# Reading a minibinder's interface with a bacterial tetraphosphatase

The surface this binder covers runs from a helix bearing aspartates and a tyrosine, across a largely hydrophobic stretch, to a helix and loop where lysines sit among aromatic side chains. It belongs to the symmetrical bis(5'-nucleosyl)-tetraphosphatase of a Poribacteria bacterium. Every structure and outcome here is predicted, and none is measured.

Target sequence: MTLSKPFSVNRKLKSAFPTLTELRKHSKSIEIQRYLSEKLASERFDHVLSVQETSVALARCHNADVWKTNLAALLHDVVKWMSDDQLYTAAARYEIELDPIEKIMPALLHAIVGVKYAIELFDVTDLDVLEAIRNHTTGNASMGITAKLIYVADFAEPTREYKEAAQVRKLAETQLEQAVHNVARYKIDFLLQKGWIIHPNTIHTYNSTLANITF

Starting minibinder, 69 residues: MSEADRARFLRLYPEFYARFGDFIMELVAAGEEDPEVFRAFKARPARALFGEDGAEKLRRISEEYSDPY

In silico complex, binder last:
């Protein structure tokens, strides 16, 4: 069996989930991790590996596709080494149309440019993986499960030292929708306290998960 | 970072980055691809906004306000 196929074909018939070790040994994972180790500061690289471990564990809790989750986790910060100048340059080169908020918030651009890098450098074609990369900063309404797992894991992975990280991580094991909602709430609270710009997609993330919360 | 620096950031940063982004997009369309040209062009407005360490102050305060993203 090759890991180049979606795990769902043969893995569902023989094994529910590959291990983290098996995911990390896949040739595509090695290729991406090598790139990241060369480009990212060590703390950012450790964060990416922690997101990978956290999100894959959460994917298992929710019977989600662990390969898609692994790939999205490794790639979500693929261009986080870029300065704001480099991010704007890349956005222009790829002819990306930025909304008015994205134009003034370069912190949002690594997710957008990262989609293009995932396609061009690593041949990613899976739309769920690309959605997870694209939306990992702001979230969005109607995110698929892979995007939700990355959104939560990016906030809640164990190298984060704020107490909300551990609370969200535990909640996400059994209540993924509530975990997504709580991440959006935290981000909105932070931005309100700073008096800073809230992207509408973060409001959509909050609202779309509020209506679906079951206690 | 001073209270004055934060107030200048909140008041001026959105307009500054909107114009800076448009400037980069125009030059890339005209064939310029070197990010160092764009970084050098940013340095003067950053100094005007935040003083002698302007580029580093802009970087730090932008990260502070965008941290949840």
């Amino acid at each position: 069996m090759t890991l180049s196929k979606p795990f769902s074909v043969n893995r569902k018939l023989k094994s529910a989930f590959p291990t983290l070790t098996e995911l990390r040994k896949h040739s595509k994972s090695i290729e991406i991790q090598r790139y990241l180790s060369e480009k990212l500061a060590s703390e950012r690289f450790d964060h990416v590996l922690s997101v990978q471990e956290t999100s894959v564990a959460l994917a298992r809790c929710h019977n989600a596709d662990v390969w898609k989750t692994n790939l999205a986790a490794l790639l979500h910060d693929v261009v986080k080494w870029m300065s704001d100048d480099q991010l704007y340059t890349a956005a222009a080169r790829y002819e990306i149309e930025l909304d008015p908020i994205e134009k003034i918030m370069p912190a949002l651009l690594h997710a957008i440019v990262g989609v293009k890098y995932a396609i061009e450098l690593f041949d990613v074609t899976d739309l769920d993986v690309l959605e997870a990369i694209r939306n990992h900063t702001t979230g969005n309404a109607s995110m698929g499960i892979t995007a939700k797992l990355i959104y939560v894991a990016d906030f809640a992975e164990p190298t984060r030292e704020y107490k909300e990280a551990a609370q969200v991580r535990k909640l996400a094991e059994t209540q993924l929708e509530q975990a997504v909602h709580n991440v959006a709430r935290y981000k909105i609270d932070f931005l309100l306290q700073k008096g800073w710009i809230i992207h509408p997609n973060t409001i959509h993330t909050y609202n779309s998960t509020l209506a679906n919360i079951t206690f | 970072m001073s209270e004055a620096d934060r107030a200048r950031f909140l008041r001026l940063y959105p307009e500054f980055y909107a114009r800076f982004g448009d400037f980069i997009m125009e030059l890339v369309a005209a064939g310029e691809e070197d990010p160092e040209v764009f970084r050098a062009f940013k340095a003067r407005p950053a100094r005007a906004l935040f003083g002698e360490d302007g580029a580093e102050k802009l970087r730090r305060i932008s990260e502070e306000y965008s941290d949840p993203y």

Each mutant is made from, and compared with, the best design so far, which we call the working design. Substitutions are always in the binder.

## Around target K194 and W196

Should E33->K with E64->Q go into an affinity-maturation round?

Result: No; the pair is predicted to undermine binding severely. Binder E64, on helix 3, forms a salt bridge with target K194, while E33 sits in a loop without a steady partner. The mutant cannot be placed reliably on the target, so its contacts are unknown. Glutamine lacks the charge for that bridge, a plausible cost, but the charge reversal at position 33 may also matter.

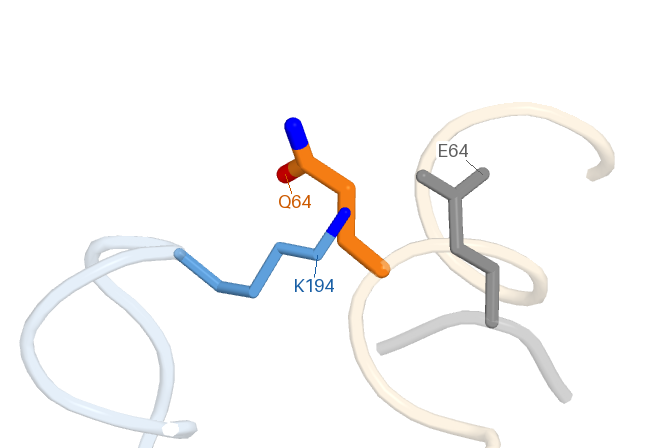
E64->Q beside target K194, with the mutant laid onto the earlier pose, the old side chain gray, the new one orange and target residues blue. The close-ups each come from a single predicted structure, whose polar contacts are dashed; some don't hold up in repeat predictions, and the text doesn't count them.

How would you rate Y13->G with P14->V: helps, hurts, or neutral?

Result: It hurts predicted binding badly. On binder helix 1, Y13 and P14 both rest against target W196, and P14 also meets target I104. No dependable arrangement emerges for the mutant. Glycine removes an aromatic ring and tends to loosen helices, while valine changes the shape presented to the tryptophan; either could be responsible.

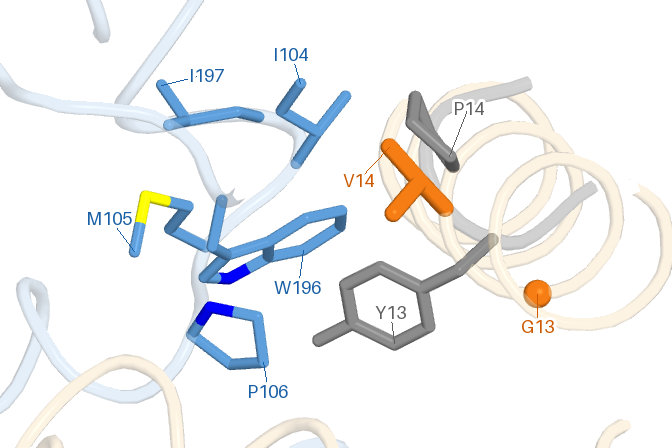
Y13->G and P14->V, overlaid on the earlier pose, near target I104, P106 and W196.

## The target helix bearing Y88

Does the mutant with F20->K and F38->S hold the target more tightly?

Result: Seemingly not; its modelled grip loosens. Binder F20, on helix 1, lies against target D85 and Y88, and F38, on helix 2, against target T89. Where the mutant sits is uncertain. You might expect lysine to suit the nearby aspartate, but any such benefit seems outweighed, perhaps by the loss of both rings.

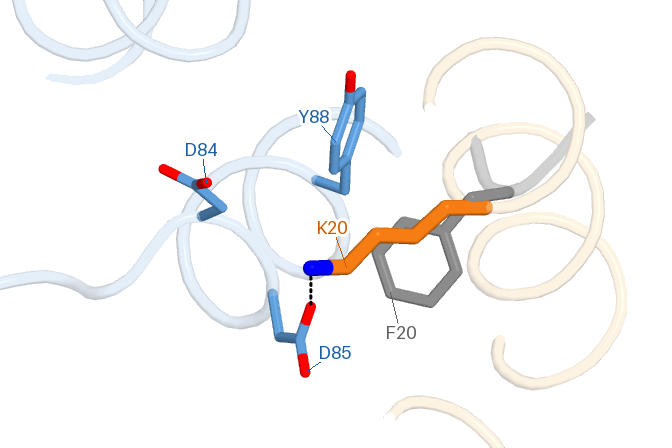
F20->K with target D84, D85 and Y88.

Does M25->V with Y69->V favour binding or disfavour it?

Result: It disfavours binding in the prediction. Binder M25, on helix 1, reaches target A92 and L98. Y69, the binder's last residue, nestles among target M105, L108, T137, T138 and L191 and hydrogen-bonds to the backbone of target H199. The mutant's contacts are unresolved, but short, branched valine probably cannot match the reach of either original.

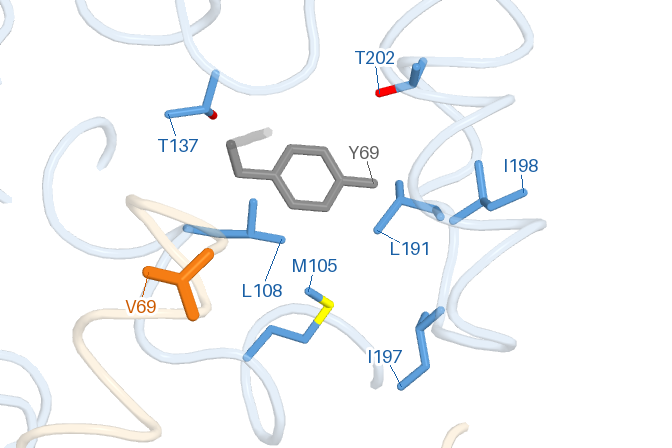
Y69->V, overlaid on the earlier pose, among target M105, L108, T137 and L191.

Does binding survive Y13->R with M25->L intact?

Result: No, it is predicted to weaken. At stake are binder Y13's contact with target W196 and binder M25's with target A92 and L98. Arginine can stack on tryptophan, and leucine stays hydrophobic, so both look reasonable on paper. Without a trustworthy pose, we cannot say which fits poorly.

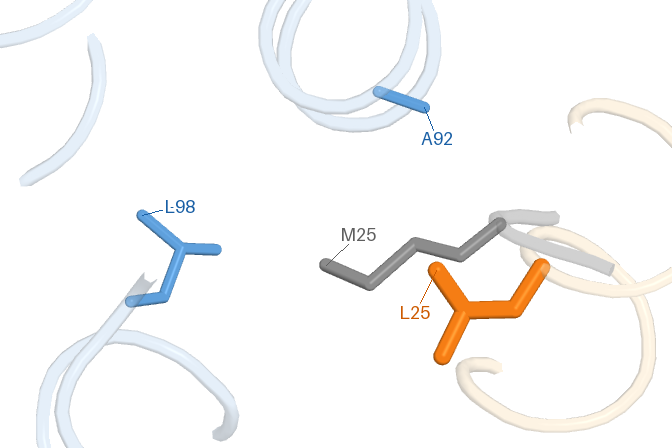
M25->L, overlaid on the earlier pose, beside target A92 and L98.

## The binder's C-terminus

What does Y69->S do to the strength of the complex?

Result: It greatly weakens the modelled complex. Here a lone substitution lets us assign the effect. The mutant finds no convincing placement, and although serine keeps a hydroxyl, it has neither the ring that lies among target M105, L108 and L191 nor tyrosine's length. The site appears to want bulk and reach.

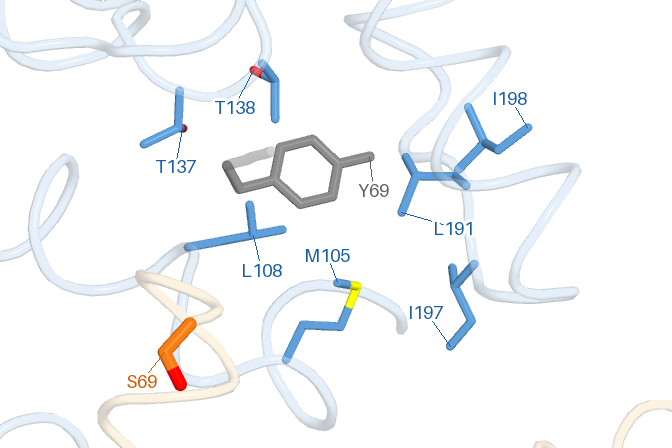
Y69->S, overlaid on the earlier pose, among target M105, L108, T137, T138 and L191.

Should Y65->R with Y69->R be taken into affinity maturation?

Result: No; computed binding falls steeply. Binder Y65, on helix 3, leans on target K194 and W196, while Y69 occupies its mostly hydrophobic site. Where the arginines settle is unclear. Losing Y69 could suffice, as the serine mutant shows, and a positive charge near target K194 might add repulsion.

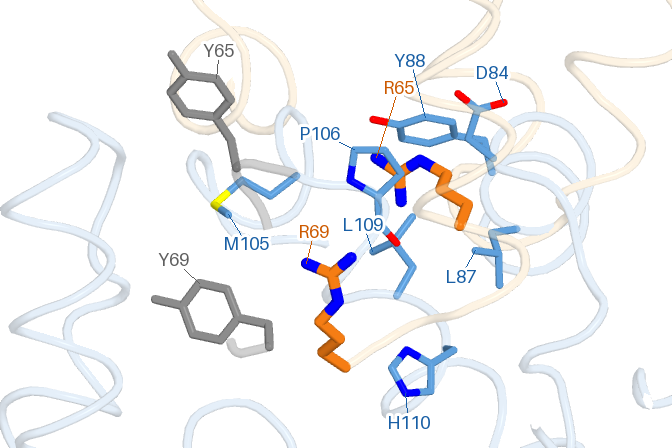
Y65->R and Y69->R, overlaid on the earlier pose, with target D84, Y88, M105 and H110.

## Beside target D85 and T89

Rate F38->P with R39->L: does it help, hurt, or leave things alone?

Result: It hurts, by a large predicted margin. On binder helix 2, F38 touches target T89, and R39 only grazes target D85. The mutant has no well-defined bound position. Such modest contacts hardly explain so large a loss; proline may distort the helix, though its effect is not isolated.

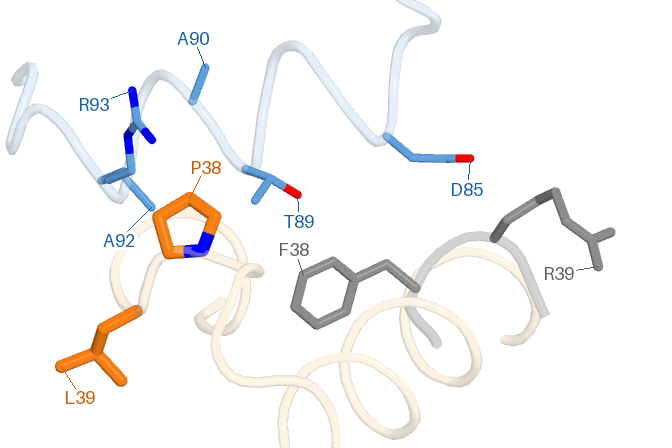
F38->P and R39->L, overlaid on the earlier pose, near target D85, T89 and R93.

Does the F20->W mutant grip the target more tightly?

Result: Seemingly not; its predicted grip stays similar. Tryptophan lies against target D85 and Y88 just as phenylalanine does. There appears to be room for a larger aromatic ring but no reward for it, so the working design keeps F20.

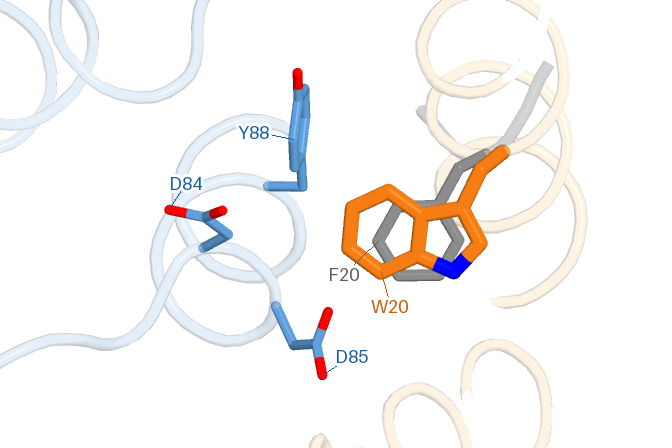
F20->W with target D84, D85 and Y88.

## The binder's tail and first helix

Is binding favoured or disfavoured by E33->S with P68->W?

Result: Neither, the prediction suggests. In the binder's tail, P68 contacts target K187, F190 and L191 and makes a backbone hydrogen bond to K187; tryptophan retains only F190. Binder S33 brushes target T89 and R93, whereas E33 has no steady contact.

Elsewhere, binder P14 trades target W196 for I197, binder K42 gives up its salt bridge with target D84 and rests on D85, and binder S62 gains a hydrogen bond to D84. Gains and losses may cancel. The starting sequence remains the working design.

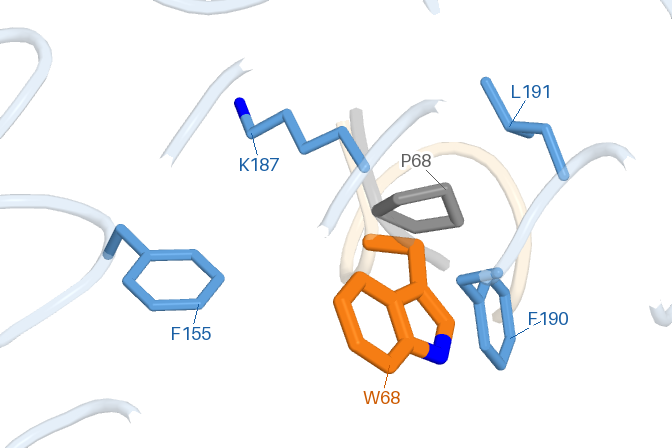
P68->W with target F155, K187, F190 and L191.

Does binding come through L10->R with D67->A intact?

Result: Yes, and it is predicted to improve greatly. On binder helix 1, L10 touches target W196; arginine keeps that contact and extends to target G195. On helix 3, D67 scarcely reaches target F190, whereas alanine settles against it. Binder E64 also gains packing against target K194.

Arginine's long side chain can lie along a loop, and a methyl group should suit a phenyl ring better than a carboxylate does. We cannot divide the credit, and both substitutions enter the working design.

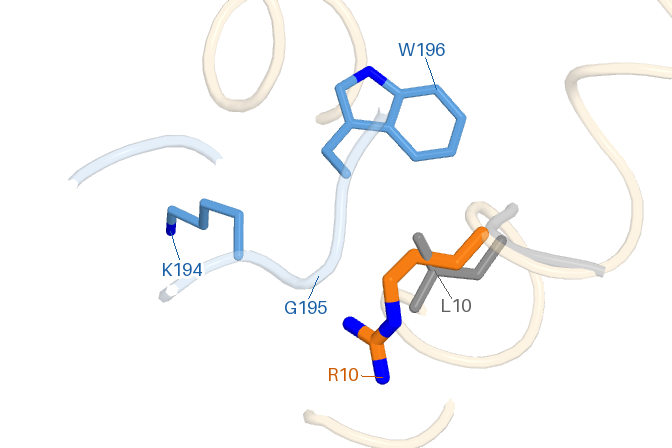
L10->R with target K194, G195 and W196.

What do P14->I and Y69->L do to the strength of the complex?

Result: They weaken it sharply in the model. Binder position 14 keeps target W196 but exchanges I104 for I197. Leucine 69 leaves the tyrosine's site altogether and meets target Y162, suggesting that hydrophobicity alone may not hold the tail there. Binder F9 and I24 also lose contacts, and new ones from E33, P35 and K42 apparently do not compensate.

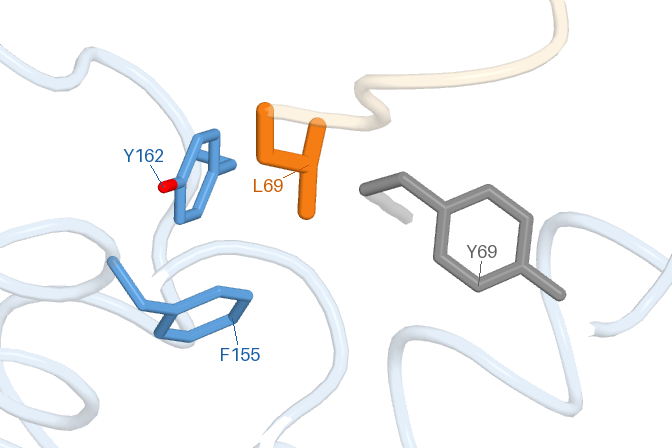
Y69->L near target F155 and Y162, with the old binder laid onto the new pose.

Do R10->A and Y69->D belong in an affinity-maturation round?

Result: No; they are expected to undermine binding heavily. The mutant's placement is too uncertain to read. Alanine is probably too short to reproduce binder R10's contacts with target G195 and W196, and aspartate offers a small charged group where tyrosine lies against target M105, L108 and L191.

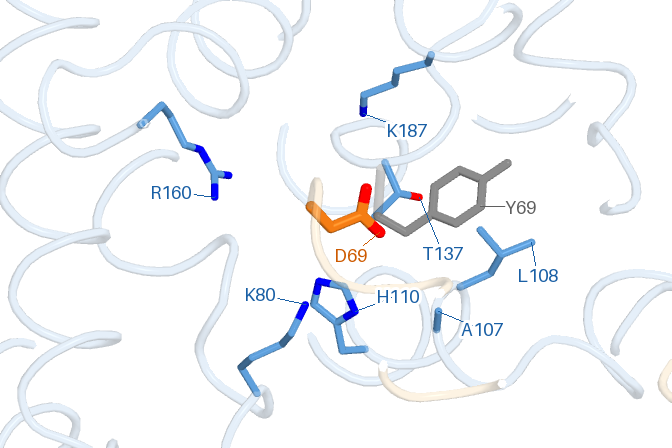
Y69->D with target K80, A107, L108, T137 and K187.

Are R10->M and P14->L together helpful, harmful, or neutral?

Result: Harmful to predicted binding. Methionine keeps target W196 but loses G195, while leucine 14 leaves target I104 and W196 for I197. As in the mutant carrying P14->I, binder F9 and I24 lose contacts while E33 and P35 gain them. The shared pattern suggests that a larger residue at 14 shifts the binder, although neither mutant tests that alone.

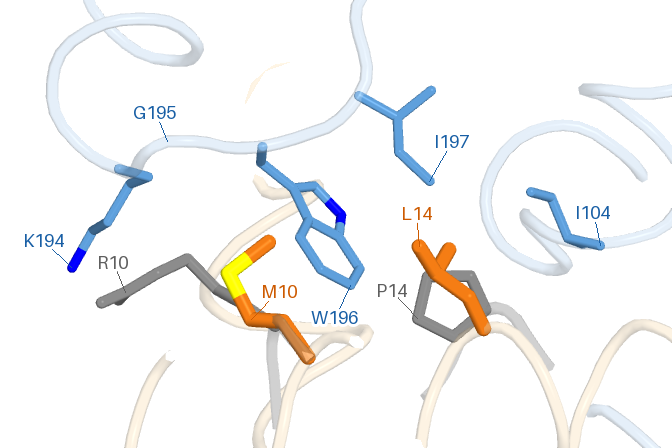
R10->M and P14->L with target I104, G195, W196 and I197.

## The binder's second helix

Does the P45->L mutant hold on to the target more tightly?

Result: Seemingly yes, and by a wide predicted margin. Neither proline nor leucine at this helix 2 position makes steady contact with the target, so direct contacts do not explain the gain. Replacing proline may steady the helix and adjust how the binder sits. Elsewhere, binder R10 gains a hydrogen bond to the backbone of target K194 and binder M25 reaches target Y88, while binder F9 leaves target W196. The substitution joins the working design.

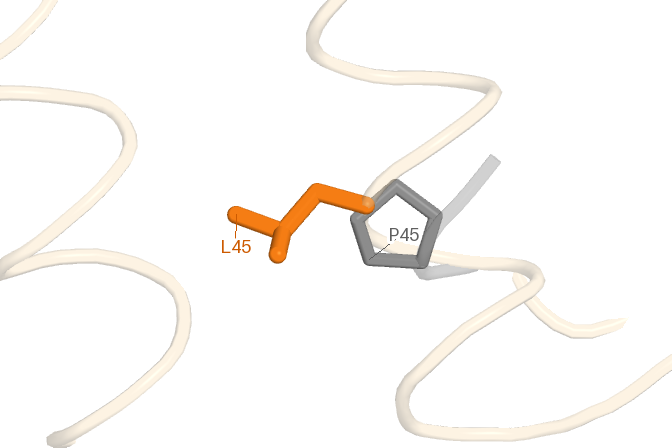
P45->L, with no target residue close enough to be drawn.

## The interface as a whole

The best design of the series carries L10->R, P45->L and D67->A, and is predicted to bind far better than the start, with a confidently modelled interface.

Final sequence: MSEADRARFRRLYPEFYARFGDFIMELVAAGEEDPEVFRAFKARLARALFGEDGAEKLRRISEEYSAPY

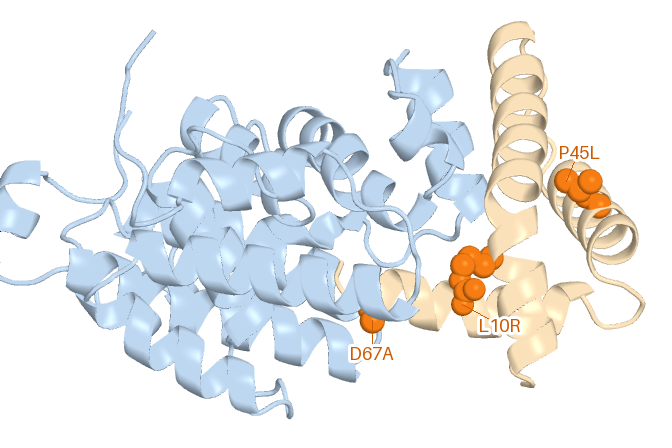
The final complex, with the target pale blue, the binder pale orange and the side chains that differ from the start as orange spheres.

So what does this target want? The predictions most clearly favour tyrosine at binder position 69, against target M105, L108 and T137. Every mutant replacing it fares worse, though only serine is tested alone. Around target G195, W196 and I104, they favour a long arginine at 10, aromatics at 13 and 65, and compact proline at 14. Alanine at 67 faces target F190, and glutamate at 64 pairs with target K194. These preferences, apart from Y69, rest on paired substitutions.

Along the target's Y88 helix, the favoured design presents aromatic and hydrophobic side chains: Y17, I24 and V28, all unvaried, with M25 and F20, where tryptophan serves about equally. Away from direct contact, leucine is favoured over proline at 45. The predictions argue against proline at 38 or 45 in helix 2, larger aliphatic residues at 14, and trading the interface's aromatic rings for small or charged side chains.